Engineer: The target is an Hpt domain-containing protein from Isoptericola: MSSSADRDDDGLADAVAALATRARRRNRARVEQVVRLLGPAGEAVEDPEARDHARRLCHAVAGSAGTFGDDELAESARDLEGTLDESPAVDEVVAMVGRLRDAVPGDERPDPTILRES

The starting nanobody, numbered sequentially along its chain, is: EVQLVESGGGLVEAGGSLRLSCVASGLTDTIIAMAWFRQVPGQEREFVSHITNFNDKTYYADSVKGRFTISRDNAKNAMYLQMNELKPDDTAVYYCAAMVYFSLKYPRPESYEFWGQGTQVTVSS

Predicted starting complex, target first:
């Protein structure tokens, strides 16, 4: 009983760690896409289709990051998502994209077997 | 980071057609738009056509509308330019360009970070 429960707990912990690793790599890729879509000067926020795609990426990041304990990333993504719904000033978007990039976990041990989402 | 290779150029009589290809390699998942430019020696590069990857929206220079069609194939990391009803004025070196940061200034060469080496198109009378 104890040995079987310990084995089950170890397997579950390994599975959760693998899911978290994959989720973090996917979120890093999504944040990179947001940066590319909105541009270094933020001017692409005026394009409704680019803005909407960036907003959907932020929504996905916020949900996933919160699930795996990346709370600063989740908050930053949620804030940017809400701001993109409101036709924001370009300078505000640039600042929020900077905060979003800074909130991505930087030196997490990447899983080299996880392919980037395209 | 991104490499672009054009092909399909050549010599063609006026009224003829050519199809240019551009194959991307390297960090191709960073590309959010691609374009064709052309250049006659001694002149600045001229915008021809642009396609965005996330919504397939296309743009054309007025001089080629109705004759040229841009398209892409994500599975092959390739972009194409179908050129119909070619005129001697279409003679130029055609360049493939890639944008990794979206810009509303897409008609300008400065909006594209990566470029191919070009393929010559020559249209004879």
């Amino acid at each position: 009983m104890s040995s079987s429960a310990d084995r089950d707990d170890d397997g579950l912990a390994d599975a959760v760690a693998a899911l978290a690793t994959r989720a973090r790599r996917r979120n890093r890729a999504r944040v990179e896409q947001v940066v590319r879509l909105l541009g270094p000067a933020g001017e692409a926020v005026e394009d409704p289709e680019a803005r909407d795609h960036a907003r959907r990426l932020c929504h996905a990041v916020a949900g996933s990051a919160g699930t795996f304990g990346d709370d600063e990333l989740a908050e930053s993504a949620r804030d940017l998502e809400g701001t993109l719904d409101e036709s924001p000033a370009v300078d505000e978007v640039v600042a929020m994209v900077g905060r979003l990039r800074d909130a991505v976990p930087g030196d997490e041990r990447p899983d080299p077997t996880i392919l980037r989402e395209s | 980071e991104v490499q672009l290779v054009e092909s399909g150029g050549g010599l063609v009589e006026a009224g003829g057609s050519l199809r240019l290809s551009c194959v991307a390699s390297g960090l191709t998942d960073t590309i959010i738009a691609m374009a064709w430019f052309r250049q006659v020696p001694g002149q600045e590069r001229e915008f021809v056509s642009h396609i965005t990857n996330f919504n397939d929206k296309t743009y054309y220079a007025d001089s080629v509308k109705g004759r040229f069609t841009i398209s892409r194939d994500n599975a092959k990391n390739a972009m194409y330019l179908q050129m119909n009803e070619l005129k001697p004025d279409d003679t130029a070196v055609y360049y493939c360009a890639a944008m990794v940061y979206f810009s509303l200034k897409y008609p300008r060469p400065e909006s594209y970070e990566f470029w191919g080496q070009g393929t010559q198109v020559t249209v004879s009378s």

Analyst: All structures and outcomes here come from computational prediction, not from measurement.

Engineer: The first candidate is T28V, in the nanobody's CDR1. What does the threonine touch, and what changes?

Analyst: The starting design has no reliable placement on the target, so its contacts are unknown. The candidate comes out level in the prediction and is equally unplaced. The starting design remains the baseline.

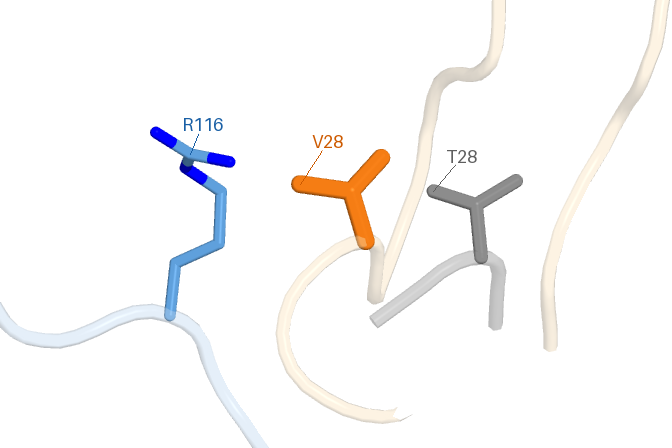
T28V near target R116, with the old side chain gray, the new one orange and target residues blue. The close-ups each come from a single predicted structure, whose polar contacts are dashed; the text follows the consensus of the predictions, so the two can differ.

Engineer: What about I32Q+F102Y, in CDR1 and CDR3?

Analyst: Neither original residue has a known partner. The pair underperforms in silico. Both mutations add polar groups, but without a dependable pose, contacts cannot explain the loss.

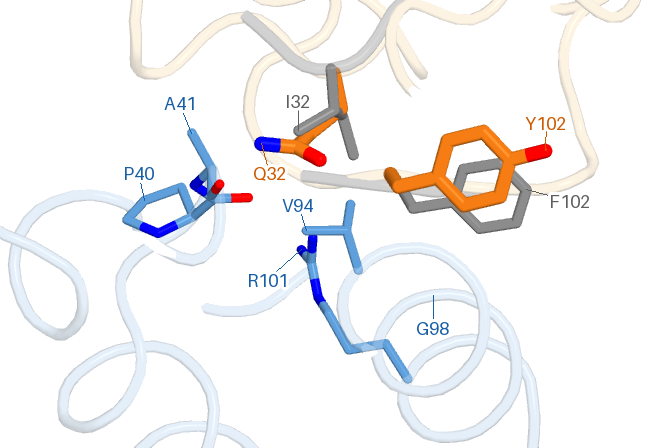
I32Q+F102Y with target P40, V94 and R101.

Engineer: And Y101F+F102L+L104N, all in CDR3?

Analyst: Their original contacts are also unknown. This candidate comes out behind, still without a settled position, and the three effects cannot be separated.

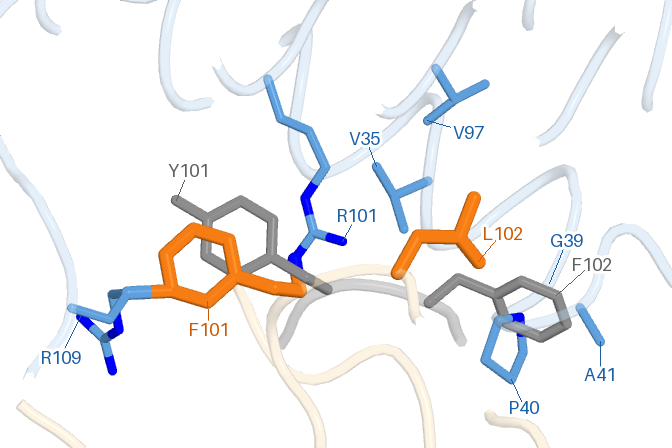
Y101F and F102L with target V35, P40 and R101.

Engineer: How does N55R+Y101W fare, enlarging side chains in CDR2 and CDR3?

Analyst: Again there are no starting contacts to go on. It underperforms, and the added charge and bulk bring no clear docking site.

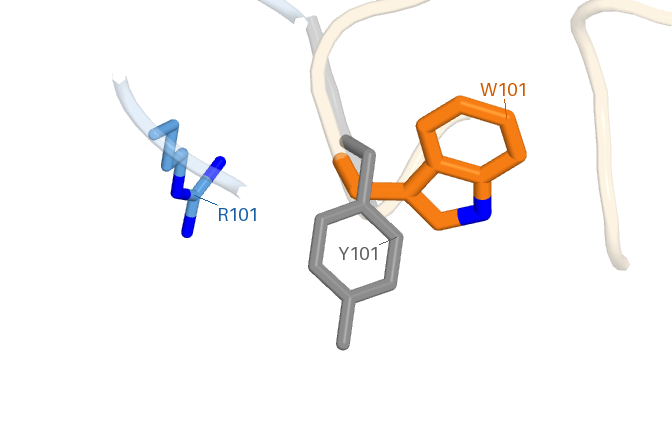
Y101W beside target R101.

Engineer: Next is F54Y+Y101E+F102G, altering aromatics in CDR2 and CDR3.

Analyst: None has an assigned partner in the baseline. The prediction puts this candidate behind, with its placement unresolved and the cause unclear.

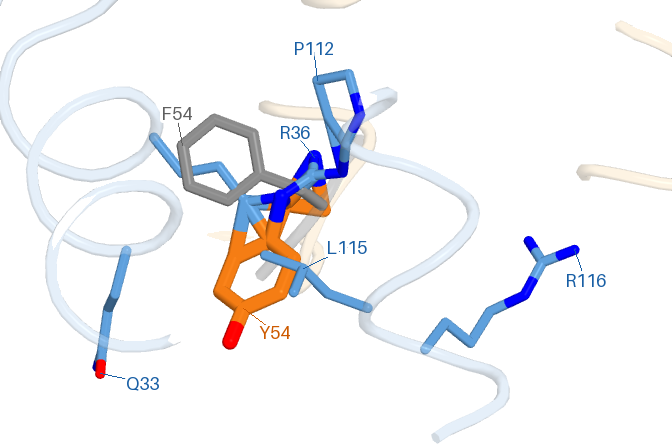
F54Y with target Q33, R36 and L115.

Engineer: What happens with I32Q+T52V+V100T, one mutation in each CDR?

Analyst: These residues also start without known contacts. The candidate comes out far ahead and becomes the baseline, now with a defined pose. Q32 hydrogen-bonds to target Q33 and rests against target R36. T100 hydrogen-bonds to that arginine too, including through backbone, while V52 makes no consistent contact. Small polar groups plausibly suit this polar stretch of helix, though no single mutation can take the credit.

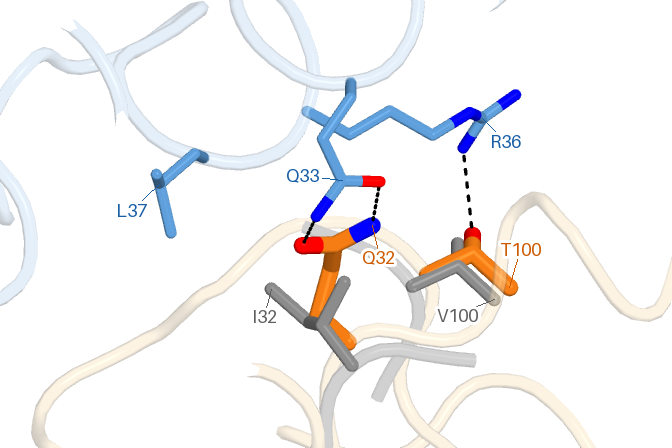
I32Q and V100T with target Q33, R36 and L37.

Engineer: Then T100Y+F102K? T100 bonds to target R36, while F102 pairs backbones with it and lies against target L37, A44 and A50.

Analyst: It underperforms by a wide margin, and the pose is lost. Tyrosine may crowd the arginine, and lysine would put a charge on a nonpolar patch. Either could be responsible.

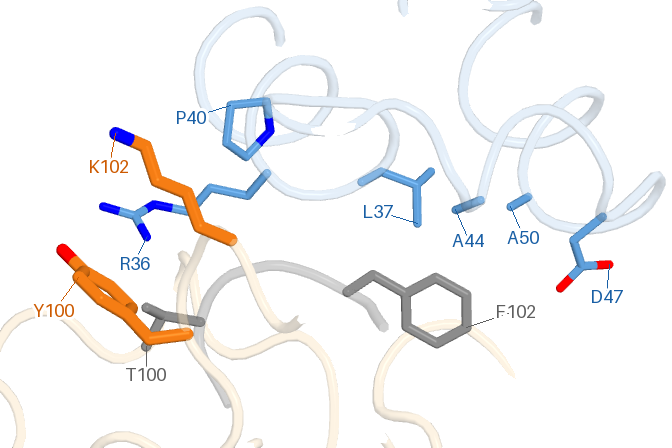
T100Y+F102K with target R36, L37, A44 and A50.

Engineer: How about T30D+F54N? T30 leans on target R36, and F54 covers target L37, E49, A50 and H53.

Analyst: That falls far behind in the prediction, with no trustworthy placement. Aspartate might seem suited to an arginine, but asparagine gives up a broad hydrophobic face, which may be the greater cost.

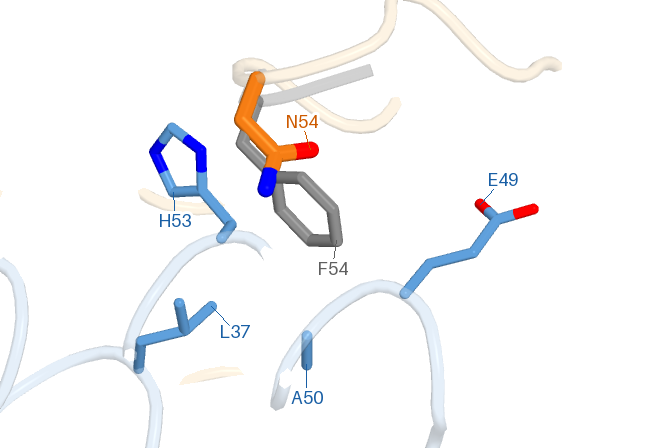
F54N with target L37, E49, A50 and H53.

Engineer: What does D29P do? This CDR1 aspartate only grazes target Q33.

Analyst: It underperforms heavily, and the docking becomes uncertain. So light a contact hardly explains that. Proline restricts the backbone and may distort the loop carrying the nanobody's T30 and Q32.

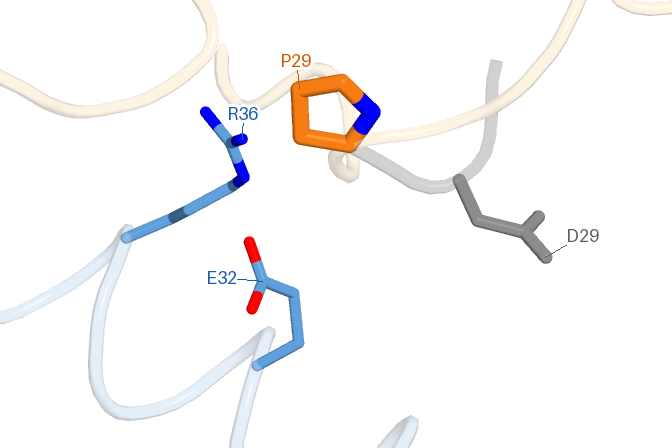
D29P with target E32 and R36.

Engineer: Consider F54L+F102R+L104W. Both phenylalanines sit against target L37 and A50, and L104 brushes target E43 and D47.

Analyst: The candidate comes out far behind and has no dependable pose. Removing both rings probably uncovers the hydrophobic patch, although the bulky tryptophan could contribute.

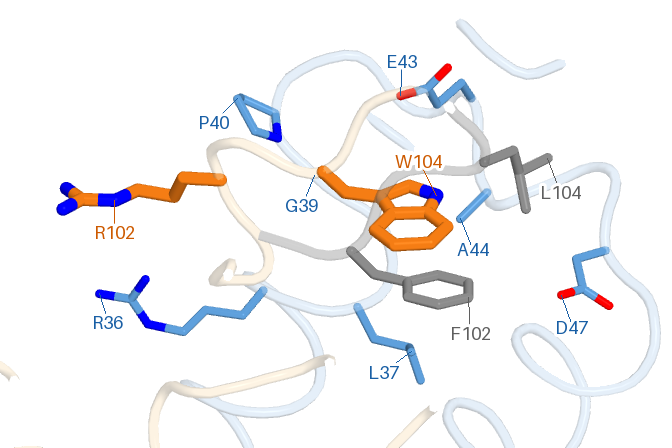
F102R and L104W with target L37, E43, A44 and D47.

Engineer: And Y101E alone? The tyrosine lies against target R36 and P40.

Analyst: In silico it underperforms severely, losing its defined placement. Glutamate could in principle pair with arginine, but the site seems to prefer a broad ring against the proline and the arginine's side chain.

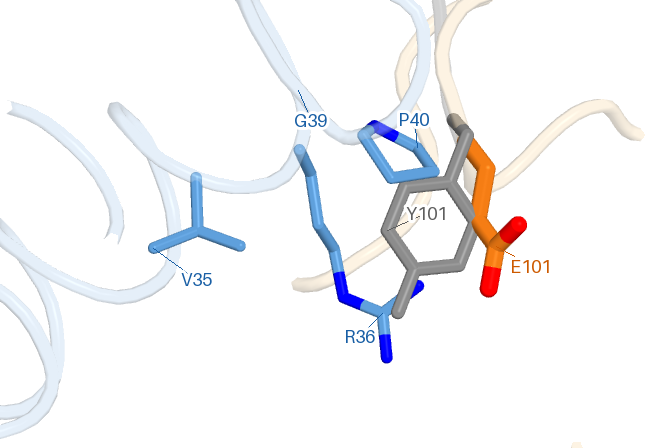
Y101E with target V35, R36, G39 and P40.

Engineer: What about T100L+Y101E+F102D? All three original residues contact target R36, and the rings reach target P40 and L37.

Analyst: This comes out far behind, with no reliable pose. Y101E is damaging enough alone, so the result says little about the other mutations.

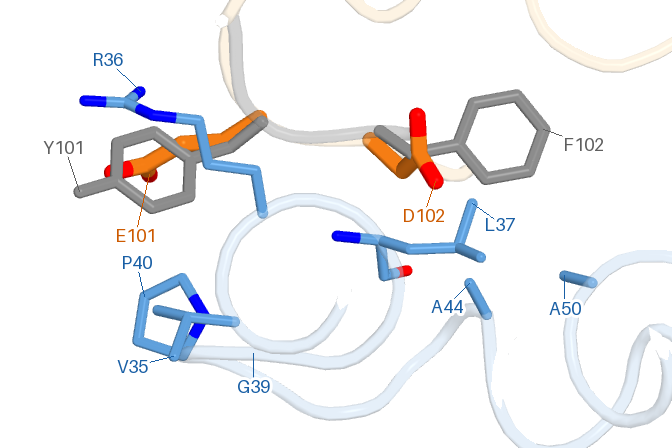
Y101E and F102D with target R36, L37 and P40.

Engineer: Next is N53H+L104I. The nanobody's N53 has no regular partner, and L104 skims target E43 and D47.

Analyst: It outperforms the baseline and replaces it. The new histidine has no persistent target contact either, while I104 lightly touches target E43, A44 and D47. These contacts explain little. A shift in loop shape is possible, from either mutation.

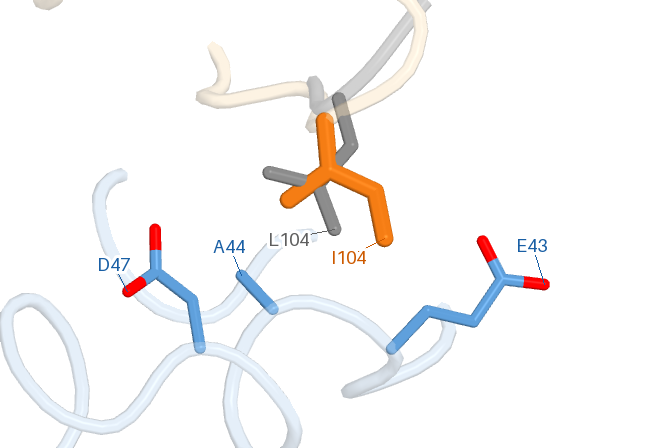
L104I with target E43, A44 and D47.

Engineer: How does F102W do? The phenylalanine still pairs backbones with target R36 and covers target L37, A44 and A50.

Analyst: The prediction places it far behind, and the pose is no longer dependable. Tryptophan keeps the aromatic character, but its double ring is probably too large for this spot.

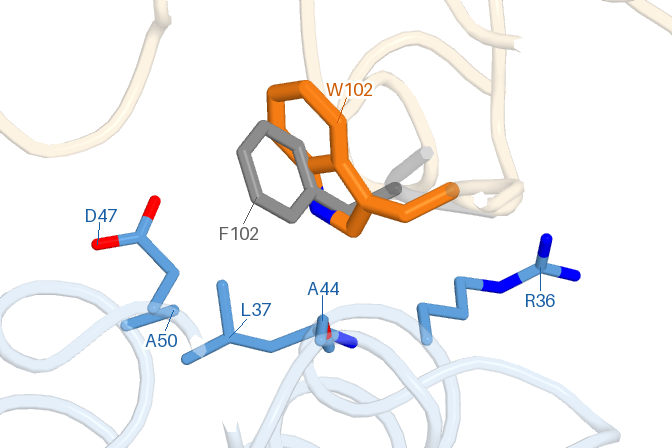
F102W with target R36, L37, A44, D47 and A50.

Engineer: And F54M, replacing the ring against target L37, E49, A50 and H53?

Analyst: It underperforms sharply, with no settled position. Methionine is hydrophobic but flexible, so a flat, rigid surface appears to matter here as well.

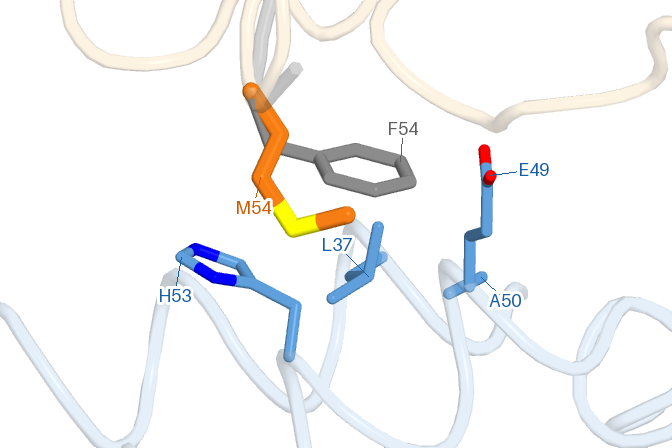
F54M with target L37, E49, A50 and H53.

Engineer: What about F102Y alone, at the ring over target L37, A44 and A50?

Analyst: It comes out ahead and becomes the baseline. Y102 keeps that packing and the backbone bond to target R36, and gains a hydrogen bond to target D47. The hydroxyl likely reaches the aspartate without disturbing the ring's fit. This mutation was part of a losing pair in the starting design, so the surrounding sequence seems to matter.

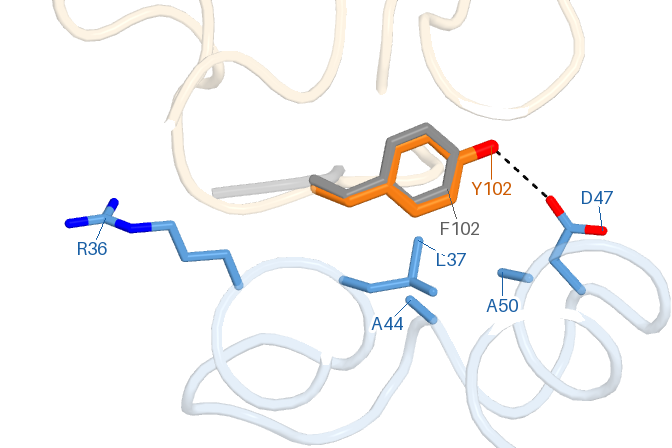
F102Y with target R36, L37, A44, D47 and A50.

Engineer: Then Q32I+T100V+Y102F? Those restore starting residues where the baseline hydrogen-bonds to target Q33, R36 and D47.

Analyst: The candidate underperforms, though it keeps a pose. I32 rests on target R36 and L37, and V100 and F102 retain backbone bonds to target R36, but the other hydrogen bonds from these positions disappear. New ones from the nanobody's S103 and the backbone of I104 to target E43 apparently do not compensate. The polar groups seem helpful collectively, without being essential for docking.

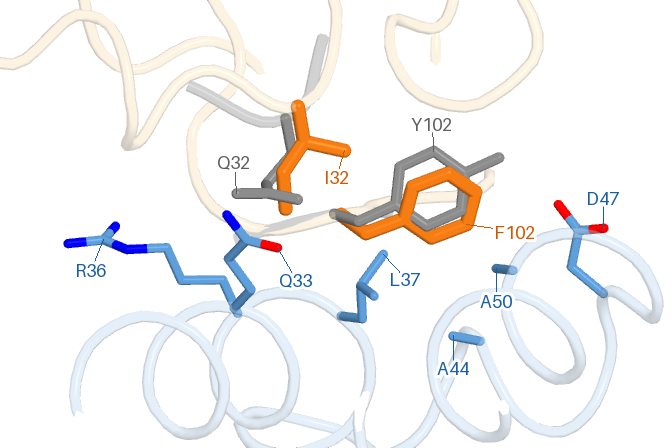
Q32I and Y102F with target Q33, R36, L37 and D47.

Engineer: Which design is best overall?

Analyst: The one carrying I32Q+T52V+N53H+V100T+F102Y+L104I. It comes out far ahead of the start, and its predicted interface is moderately confident. Its sequence is: EVQLVESGGGLVEAGGSLRLSCVASGLTDTIQAMAWFRQVPGQEREFVSHIVHFNDKTYYADSVKGRFTISRDNAKNAMYLQMNELKPDDTAVYYCAAMTYYSIKYPRPESYEFWGQGTQVTVSS

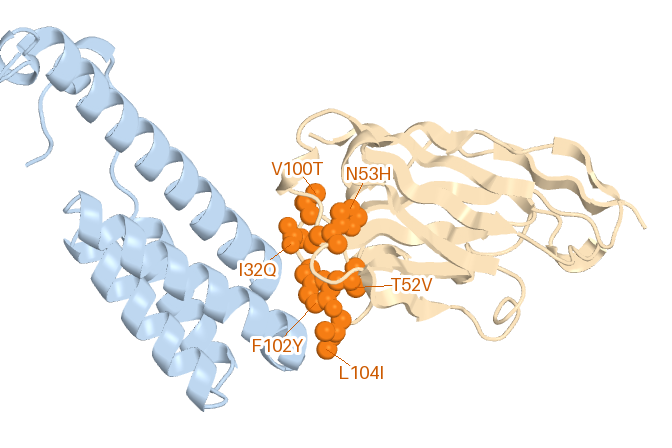
The final complex, with the target pale blue, the nanobody pale orange and side chains that differ from the start as orange spheres.

Engineer: So what does this target want from a binder?

Analyst: The predictions favor a binder that surrounds target R36 and covers the neighboring hydrophobic patch at target L37, A44 and A50. Around the arginine, they favor threonine at nanobody positions 30 and 100, glutamine at 32, and a tyrosine at 101 that also meets target P40. Over the patch, they favor single aromatic rings: phenylalanine at 54, and tyrosine at 102, where the backbone bonds to target R36 and the hydroxyl can reach target D47. At the acidic rim, the nanobody's N55 hydrogen-bonds to target E49 and its K105 forms a salt bridge with target E43, though neither is tested alone.

The clearest things to avoid are proline at 29, methionine at 54, glutamate at 101 and tryptophan at 102. Every candidate with a charge at 102 also comes out behind, though always alongside other mutations.